Q: The target is a methyl-accepting chemotaxis protein from Lacrimispora saccharolytica.

Target sequence: MQIYETIQQMRQAIDEITTAAGEGAQGTTDIATRVTDIASKTDDVLHQSMENQKSAEKLDEMVGFFQL

Starting minibinder sequence: SPAMQRLIRAAKALAKYLLAKSREVIANIRDLMDNPDLRPLLLKVAKQNAAAADKIARKLRSRYGGSDDPDVQETIAVVEEIADEWKEAIGELQ

The two are predicted to dock like this:
């Protein structure tokens, strides 16, 4: 009957929309993971660079006291 | 003097430590440099570290470059390598 064919076509369209929505949600999650990873590595660069500056300042002080 | 030799060896050890730590930061910069919004920050970090190492390298070379002490010469070489690696990172970021 015609109405059963229409219902089946609607089910297929709903499945395709659901799949597309799932793919969009996965894409958003991947972006959030990438942003979190970038933020973590950026914080590491800044923190490590601050520690490097402290070490360089100490080294500069030490070499300033050489008596050769 | 034994105290001066201890200071020189400590400075050498600190320079080697700083080289290793600089390489860790540079590796992280290389991982991040594909992000154009981060490029100005990464470049600022690299320039600050290059300037700090270059200042120390110039001081060492200017004052102590003629020293016969192998620990002094190694310290100079290590600090110059630190400066060179940061300058290379600057070139990659520009």
């Amino acid at each position: 009957m015609q109405i059963y064919e229409t219902i089946q076509q609607m089910r297929q369209a709903i499945d395709e929309i659901t799949t597309a929505a799932g793919e969009g949600a996965q894409g958003t999650t991947d972006i959030a993971t990438r942003v979190t990873d970038i933020a973590s590595k950026t914080d590491d660069v800044l923190h490590q660079s601050m520690e490097n500056q402290k070490s360089a300042e100490k080294l500069d002080e030490m070499v300033g006291f050489f008596q050769l | 003097s034994p105290a001066m030799q201890r200071l020189i060896r400590a400075a050498k050890a600190l320079a080697k430590y700083l080289l290793a730590k600089s390489r860790e930061v540079i590796a992280n910069i290389r991982d991040l440099m594909d992000n154009p919004d981060l490029r100005p920050l990464l470049l600022k970090v690299a320039k600050q570290n290059a300037a700090a190492a270059d200042k120390i390298a110039r001081k060492l070379r200017s004052r102590y470059g003629g020293s016969d002490d192998p620990d002094v010469q190694e310290t100079i070489a290590v600090v110059e390598e630190i400066a060179d690696e940061w300058k290379e990172a600057i070139g990659e970021l520009q």

A: Every structure and binding outcome here is a computed prediction, and nothing has been measured.

Q: The starting design is the first template. What does Thr75→Ile do in the binder's third helix, where the threonine has no lasting contact with the target?

A: It ranks better and becomes the template. Ile75 packs against the target's Phe66, which binder Met4, Leu7, Ile8, Ala11 and Tyr64 already surround. Replacing a hydroxyl with more hydrocarbon probably helps bury that aromatic ring.

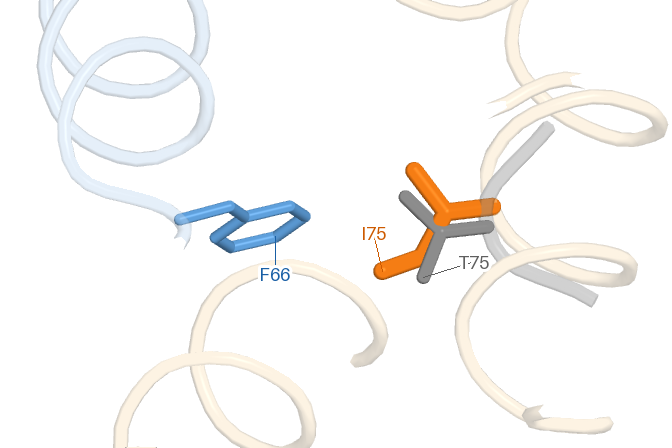
Thr75→Ile beside target Phe66, with the old side chain in gray, the new one in orange and target residues in blue. Each close-up shows one of several predicted models, with close polar atoms joined by dashes; the text goes by what most predictions agree on, which may be fewer bonds.

Q: What about Ala15→Lys with Ser67→Asp? Binder Ala15, in the first helix, grazes target Leu59, and Ser67, in a loop, grazes target Leu68.

A: The pair is a large predicted loss and is dropped. No reliable bound arrangement emerges. Both changes put a charge beside a leucine, which may be costly, but their effects can't be separated.

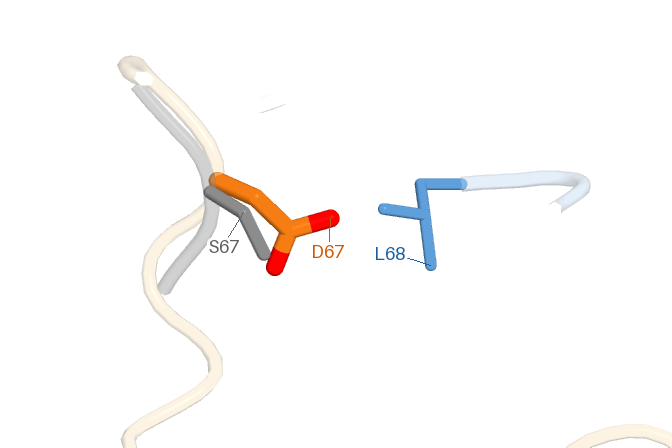
Ser67→Asp near target Leu68, with the variant laid onto the earlier design's pose.

Q: In the binder's first helix, Met4 rests on target Phe66 and Gln67, while Lys21 only brushes target Asn52. How does Met4→Leu with Lys21→Phe fare?

A: It ranks far worse, so the template stays. The model can't place this binder with confidence. Branched leucine may fit less well than flexible methionine, or phenylalanine may not suit its polar neighbor.

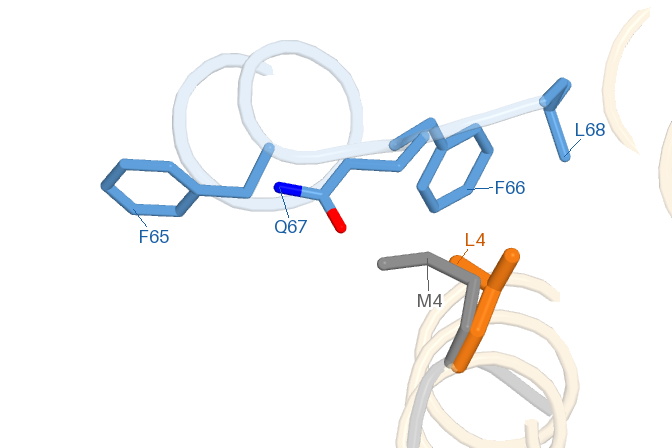
Met4→Leu by target Phe65, Phe66, Gln67 and Leu68, with the variant superimposed on the earlier pose.

Q: Another variant combines Ser22→Leu and Val72→Phe. The serine, in the first helix, hardly reaches target Asn52, and the valine, in the third, packs against target Leu68.

A: This is computed to be highly unfavorable, and neither change is kept. There is no trustworthy complex to inspect. Both side chains grow, so crowding at either site is plausible.

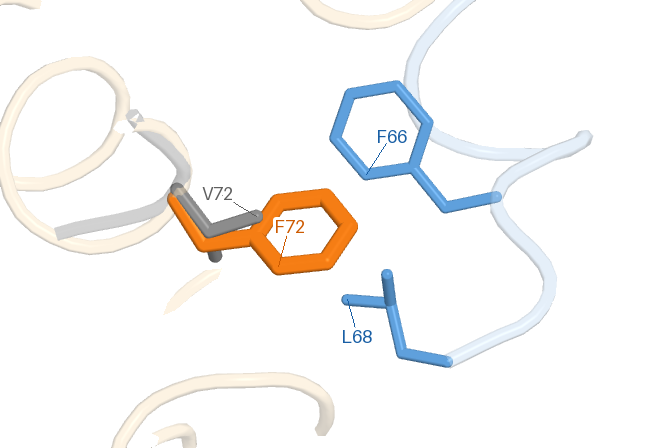
Val72→Phe near target Phe66 and Leu68, with the variant placed on the earlier pose.

Q: Binder Leu14, in the first helix, lies against target Lys58 and Leu59. What happens with Leu14→Phe?

A: It ranks worse and is set aside. The ring keeps both partners and adds target Ser55 and Met62, while binder Ser22 gains a hydrogen bond to target Asn52. Those additions don't explain the result, though a rigid ring may fit less comfortably here than an aliphatic chain.

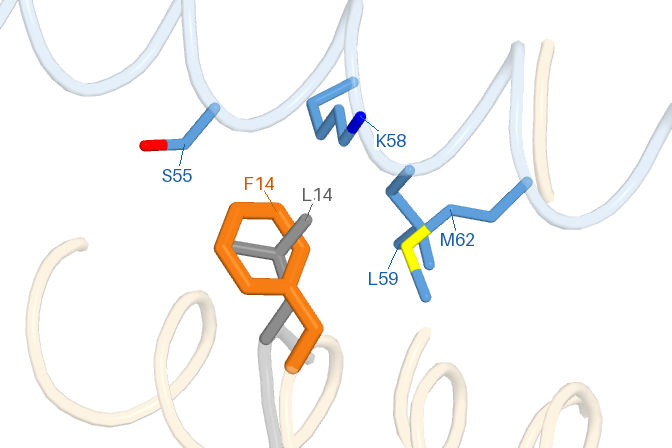
Leu14→Phe among target Ser55, Lys58, Leu59 and Met62.

Q: And Met4→Phe with Val45→Ile? Met4 touches target Phe66 and Gln67, and the binder's Val45, in its second helix, meets the target's own Val45.

A: The result is a large predicted loss, leaving the template as it is. No binding position is predicted with confidence. Both variants that replace Met4 fare badly, which hints that its flexible chain matters, but each includes another change.

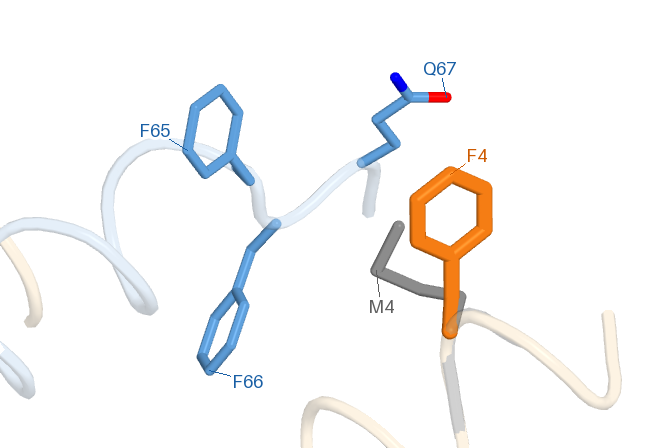
Met4→Phe beside target Phe65, Phe66 and Gln67.

Q: Suppose Val45→Ile comes with Asn49→Gln. Both sit in the binder's second helix, where Val45 packs against target Val45 and Asn49 hydrogen-bonds to target Ser49.

A: That is computed to be favorable, and both changes enter the template. Ile45 only lightly touches target Val45, Leu46 and Ser49, while Gln49 hydrogen-bonds to the backbone of target Ser49. The longer amide may reach a better bonding geometry, although neither change can take the credit alone. Since Ile45 is tolerated here, Phe4 looks the likelier problem in the previous variant.

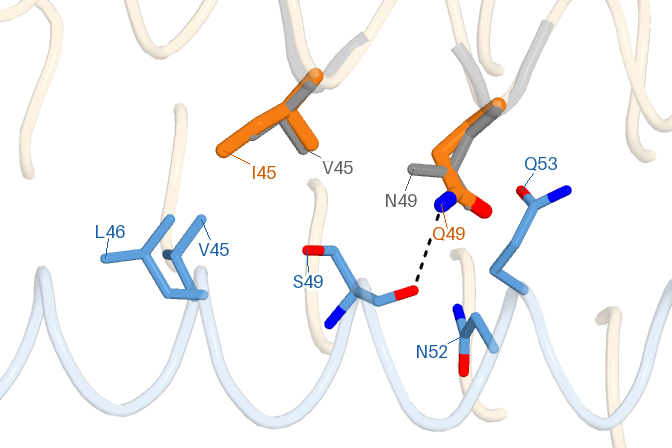
Val45→Ile and Asn49→Gln facing target Val45, Leu46, Ser49, Asn52 and Gln53.

Q: With binder Gln49 now bonded to the backbone of target Ser49, what does Gln49→Thr do?

A: It ranks far worse, and glutamine stays. The bond disappears and Thr49 brushes target Ile3 instead. Binder Asp37 and Leu38 meet target Ile17, and binder Ile56 leaves target Leu59, suggesting a shifted binding arrangement. Threonine is probably too short to replace the amide, and it also suits helices less well.

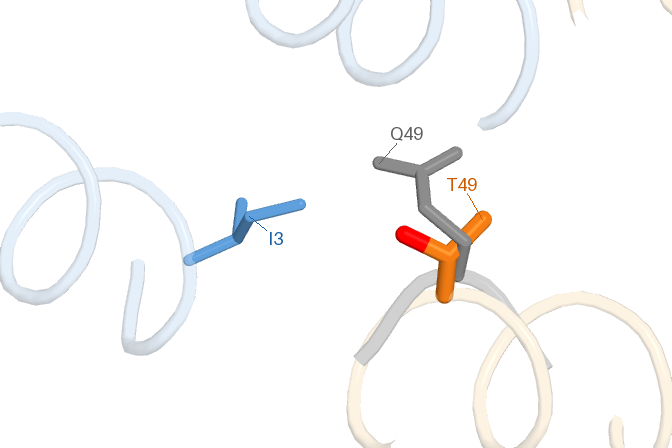
Gln49→Thr near target Ile3, with the old binder laid onto the new pose.

Q: How about Ile8→Phe with Leu60→Val? Ile8, in the binder's first helix, contacts target Phe66, and Leu60, in its second, contacts target Val63.

A: Together they give a predicted loss and aren't carried forward. Phe8 touches target Phe66 and Leu68, and Val60 still meets target Val63, but binder Val72 loses its packing on Leu68. The ring may displace Val72, or the shorter side chain at 60 may fill its space less well.

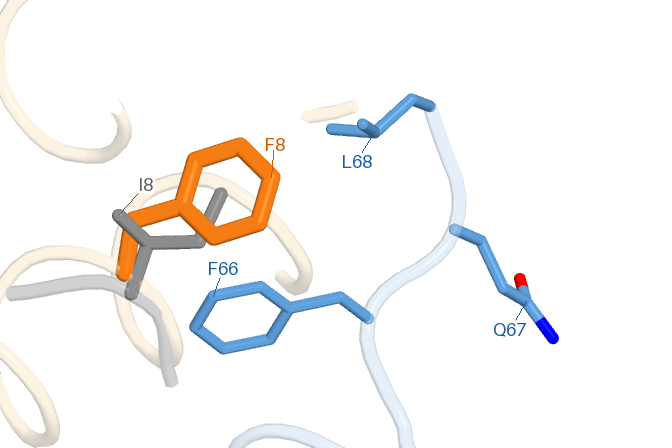
Ile8→Phe next to target Phe66, Gln67 and Leu68.

Q: What if Gln49→Phe replaces the binder glutamine that bonds to the backbone of target Ser49?

A: The change is computed to be strongly unfavorable and is discarded. Phe49 lies against target Ile3, Ser49, Asn52 and Gln53, but its side chain can't make the hydrogen bond. Binder Ile29 also loses target Val45, and binder Ile56 loses target Ala56 and Leu59. Taken with the threonine result, this suggests that the polar middle of the site prefers an amide.

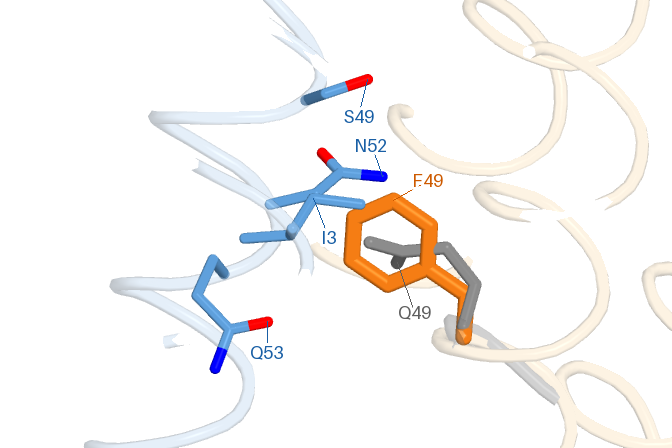
Gln49→Phe with target Ile3, Ser49, Asn52 and Gln53, the old binder superimposed on the new pose.

Q: Back at binder Leu14, which packs against target Lys58 and Leu59, how does Leu14→Met compare?

A: It ranks about the same, so leucine remains. Methionine keeps the same partners. A flexible hydrophobic chain of similar size apparently serves as well, unlike the bulkier phenylalanine.

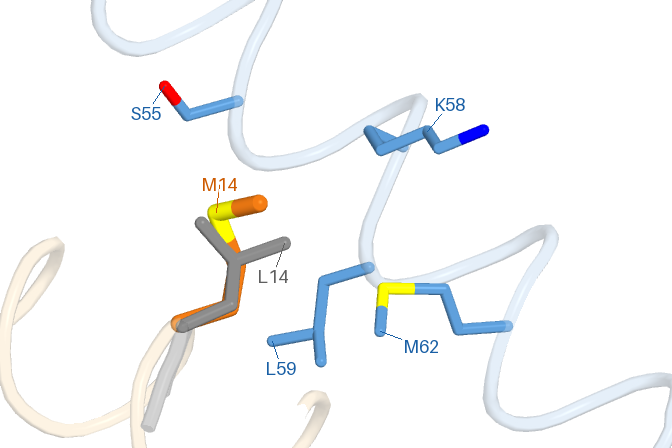
Leu14→Met amid target Ser55, Lys58, Leu59 and Met62.

Q: In the current template, Val25 of the binder's first helix packs against target Gln48. What comes of Val25→Leu?

A: It brings a predicted gain and joins the template. Leu25 spans target Val45, Gln48 and Ser49, and the backbone of binder Lys21 gains a hydrogen bond to target Asn52. Binder Ile29 loses target Val45, and binder Leu32 loses target Ile38. Leucine's longer reach and stronger preference for helices probably outweigh those losses.

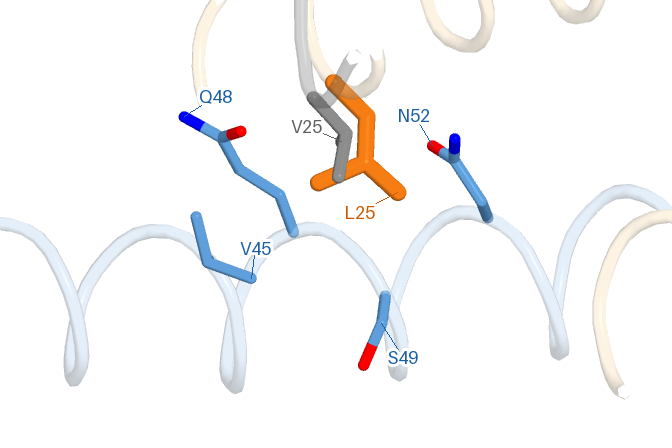
Val25→Leu against target Val45, Gln48, Ser49 and Asn52.

Q: Binder Leu18, in the same helix, rests on target Asn52 and Ala56. What is the effect of Leu18→Tyr?

A: The ranking is essentially unchanged, and the template keeps leucine. Tyr18 adds target Leu59 to those partners. Binder Ser22 and Gln49 gain hydrogen bonds to target Asn52, while the Lys21 backbone loses its own. The site seems to have room for a ring, with the rearranged contacts roughly balancing out.

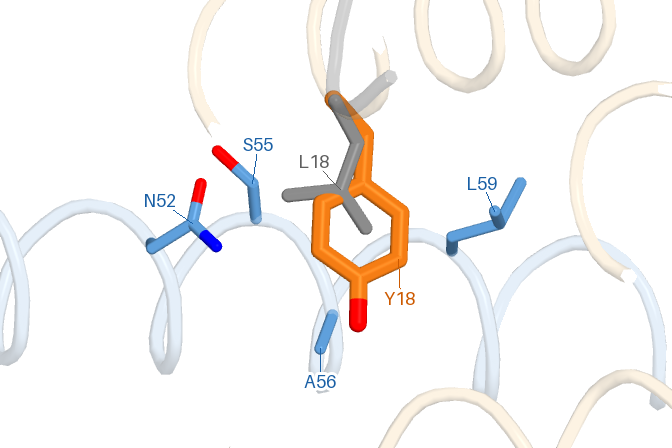
Leu18→Tyr alongside target Asn52, Ser55, Ala56 and Leu59.

Q: What about Glu81→Gly, in the binder's third helix, where the glutamate makes no persistent target contact?

A: It is computed to be about neutral and isn't adopted. Gly81 makes no steady contact either. Glycine generally destabilizes helices, but any such cost doesn't show in this prediction.

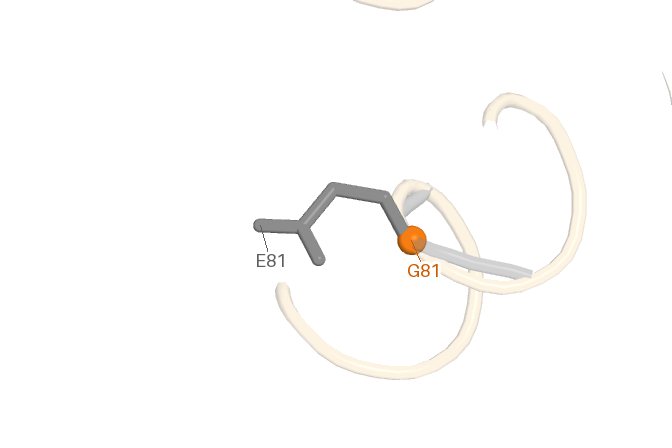
Glu81→Gly, with the old binder laid onto the new pose and no target residue close enough to draw.

Q: Now take Leu18→Tyr together with Ala77→Lys. Leu18 touches target Asn52 and Ala56, while Ala77, in the third helix, has no stable target partner.

A: There is no clear predicted gain or loss, so neither is retained. Tyr18 again reaches target Leu59, with the same exchange of hydrogen bonds around target Asn52. Lys77 finds no partner, and binder Asp31 loses its salt bridge to target Lys41. Since tyrosine alone is also neutral, the lysine appears to matter little.

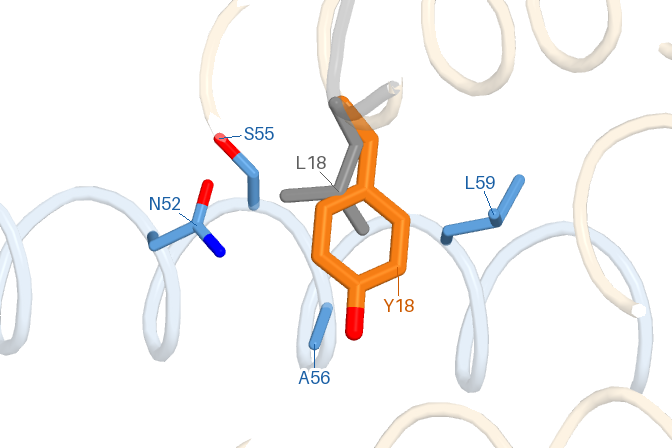
Leu18→Tyr, from the paired variant, near target Asn52, Ser55, Ala56 and Leu59.

Q: Lys44, in the binder's second helix, has no regular contact with the target. How does Lys44→Arg rank?

A: It comes out roughly level with the template, which stays. Arginine preserves the positive charge and likewise doesn't engage the target, so little seems to be altered.

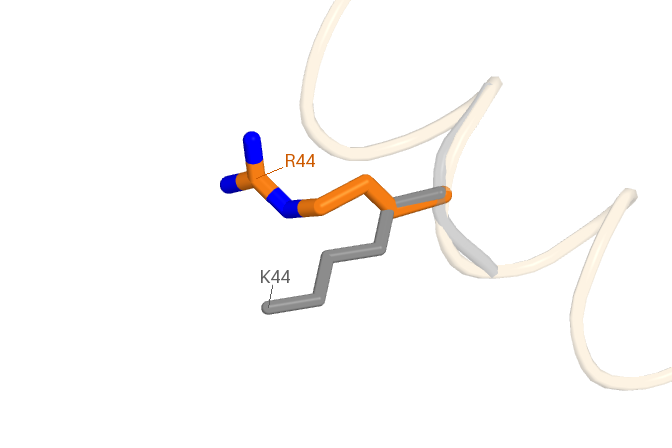
Lys44→Arg, with no target residue near enough to be shown.

Q: And Ile90→Val, at a position in the binder's third helix that makes no sustained target contact?

A: The predicted effect is negligible, and isoleucine is kept. Val90 also stays clear of the target. The bond from the binder's Lys21 backbone to target Asn52 drops out, which suggests that it isn't essential.

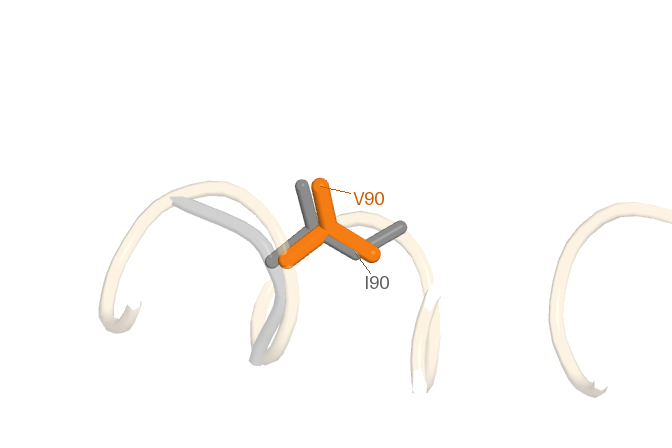
Ile90→Val, with no target residue within drawing range.

Q: Binder Ile56, in the second helix, packs against target Ala56, Leu59 and Asp60. What does Ile56→Tyr do?

A: It is a large predicted loss, so isoleucine stays. Tyr56 touches target Leu59 and hydrogen-bonds to Asp60, but no longer packs against Ala56. Binder Leu41 trades target Leu46 for Gln9 and Met10, binder Leu25 leaves target Gln48, and binder Asp31 loses its salt bridge to target Lys41. The ring is probably too large for this spot and shifts the interface, at a cost the new bond can't repay.

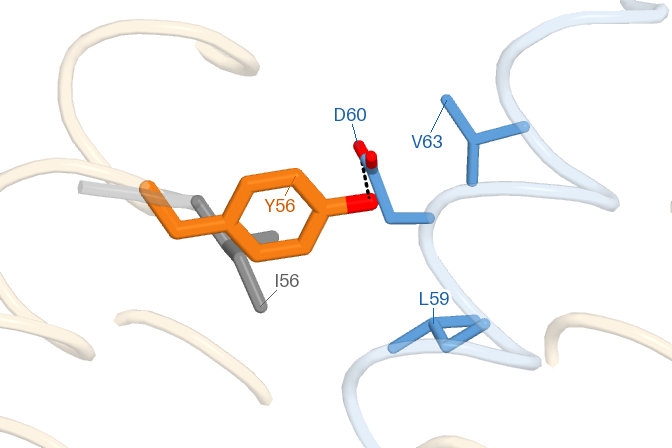
Ile56→Tyr by target Leu59, Asp60 and Val63, with the old binder placed on the new pose.

Q: Ala10, in the binder's first helix, just skims target Met62. What happens with Ala10→Leu?

A: It ranks about the same and isn't taken up. Leu10 still only skims Met62, though binder Tyr64 gains a hydrogen bond to the backbone of target Phe66. The extra bulk probably sits at the rim of the interface, where it buries little.

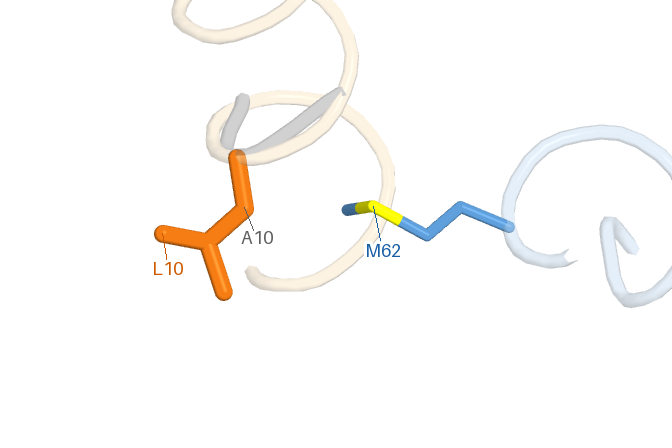
Ala10→Leu near target Met62.

Q: Which design is best overall?

A: It is the template carrying Val25→Leu, Val45→Ile, Asn49→Gln and Thr75→Ile. It ranks far better than the starting design, and its interface is predicted with confidence.

Final sequence: SPAMQRLIRAAKALAKYLLAKSRELIANIRDLMDNPDLRPLLLKIAKQQAAAADKIARKLRSRYGGSDDPDVQEIIAVVEEIADEWKEAIGELQ

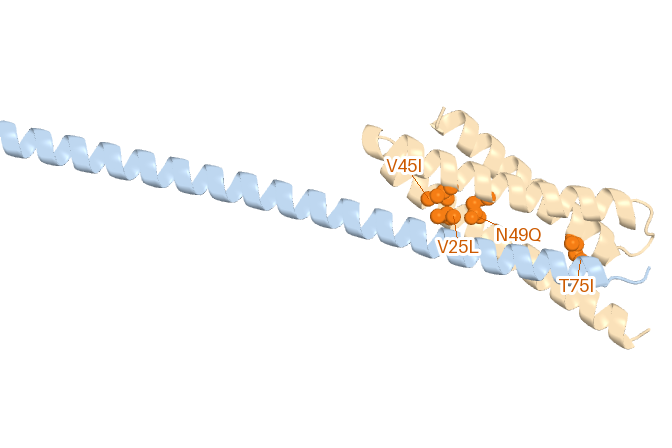
The whole final complex, with the target in pale blue, the binder in pale orange and side chains that differ from the start as orange spheres.

Q: What does this target want from a binder?

A: The predictions favor close hydrophobic packing around the target's C-terminal end. Binder Met4, Leu7, Ile8, Ala11, Tyr64 and Ile75 enclose target Phe66, with Leu7 and Ala11 also covering Met62. Binder Leu60 meets target Val63, and Tyr64 and Val72 meet target Leu68.

Along the target helix, they favor medium-sized nonpolar side chains: leucine or methionine at binder position 14 and isoleucine at 56, both against target Leu59, and leucine at 25 across target Val45, Gln48 and Ser49. Position 18 accepts leucine or tyrosine. The polar contacts to preserve are an amide at binder position 49 for target Ser49, binder Asn28 for target Gln48, and binder Lys55 and Lys59 for target Asp60, although only position 49 is tested among these.

The predictions argue against aromatic rings at binder positions 14, 49 and 56, and against threonine at 49. Replacing Met4, adding rings at 8 or 72, and putting charges beside the target's leucines also look risky, but that evidence comes only from paired changes. Changes that stay clear of the target make little predicted difference, and touching more of it helps only when the side chain appears to fit.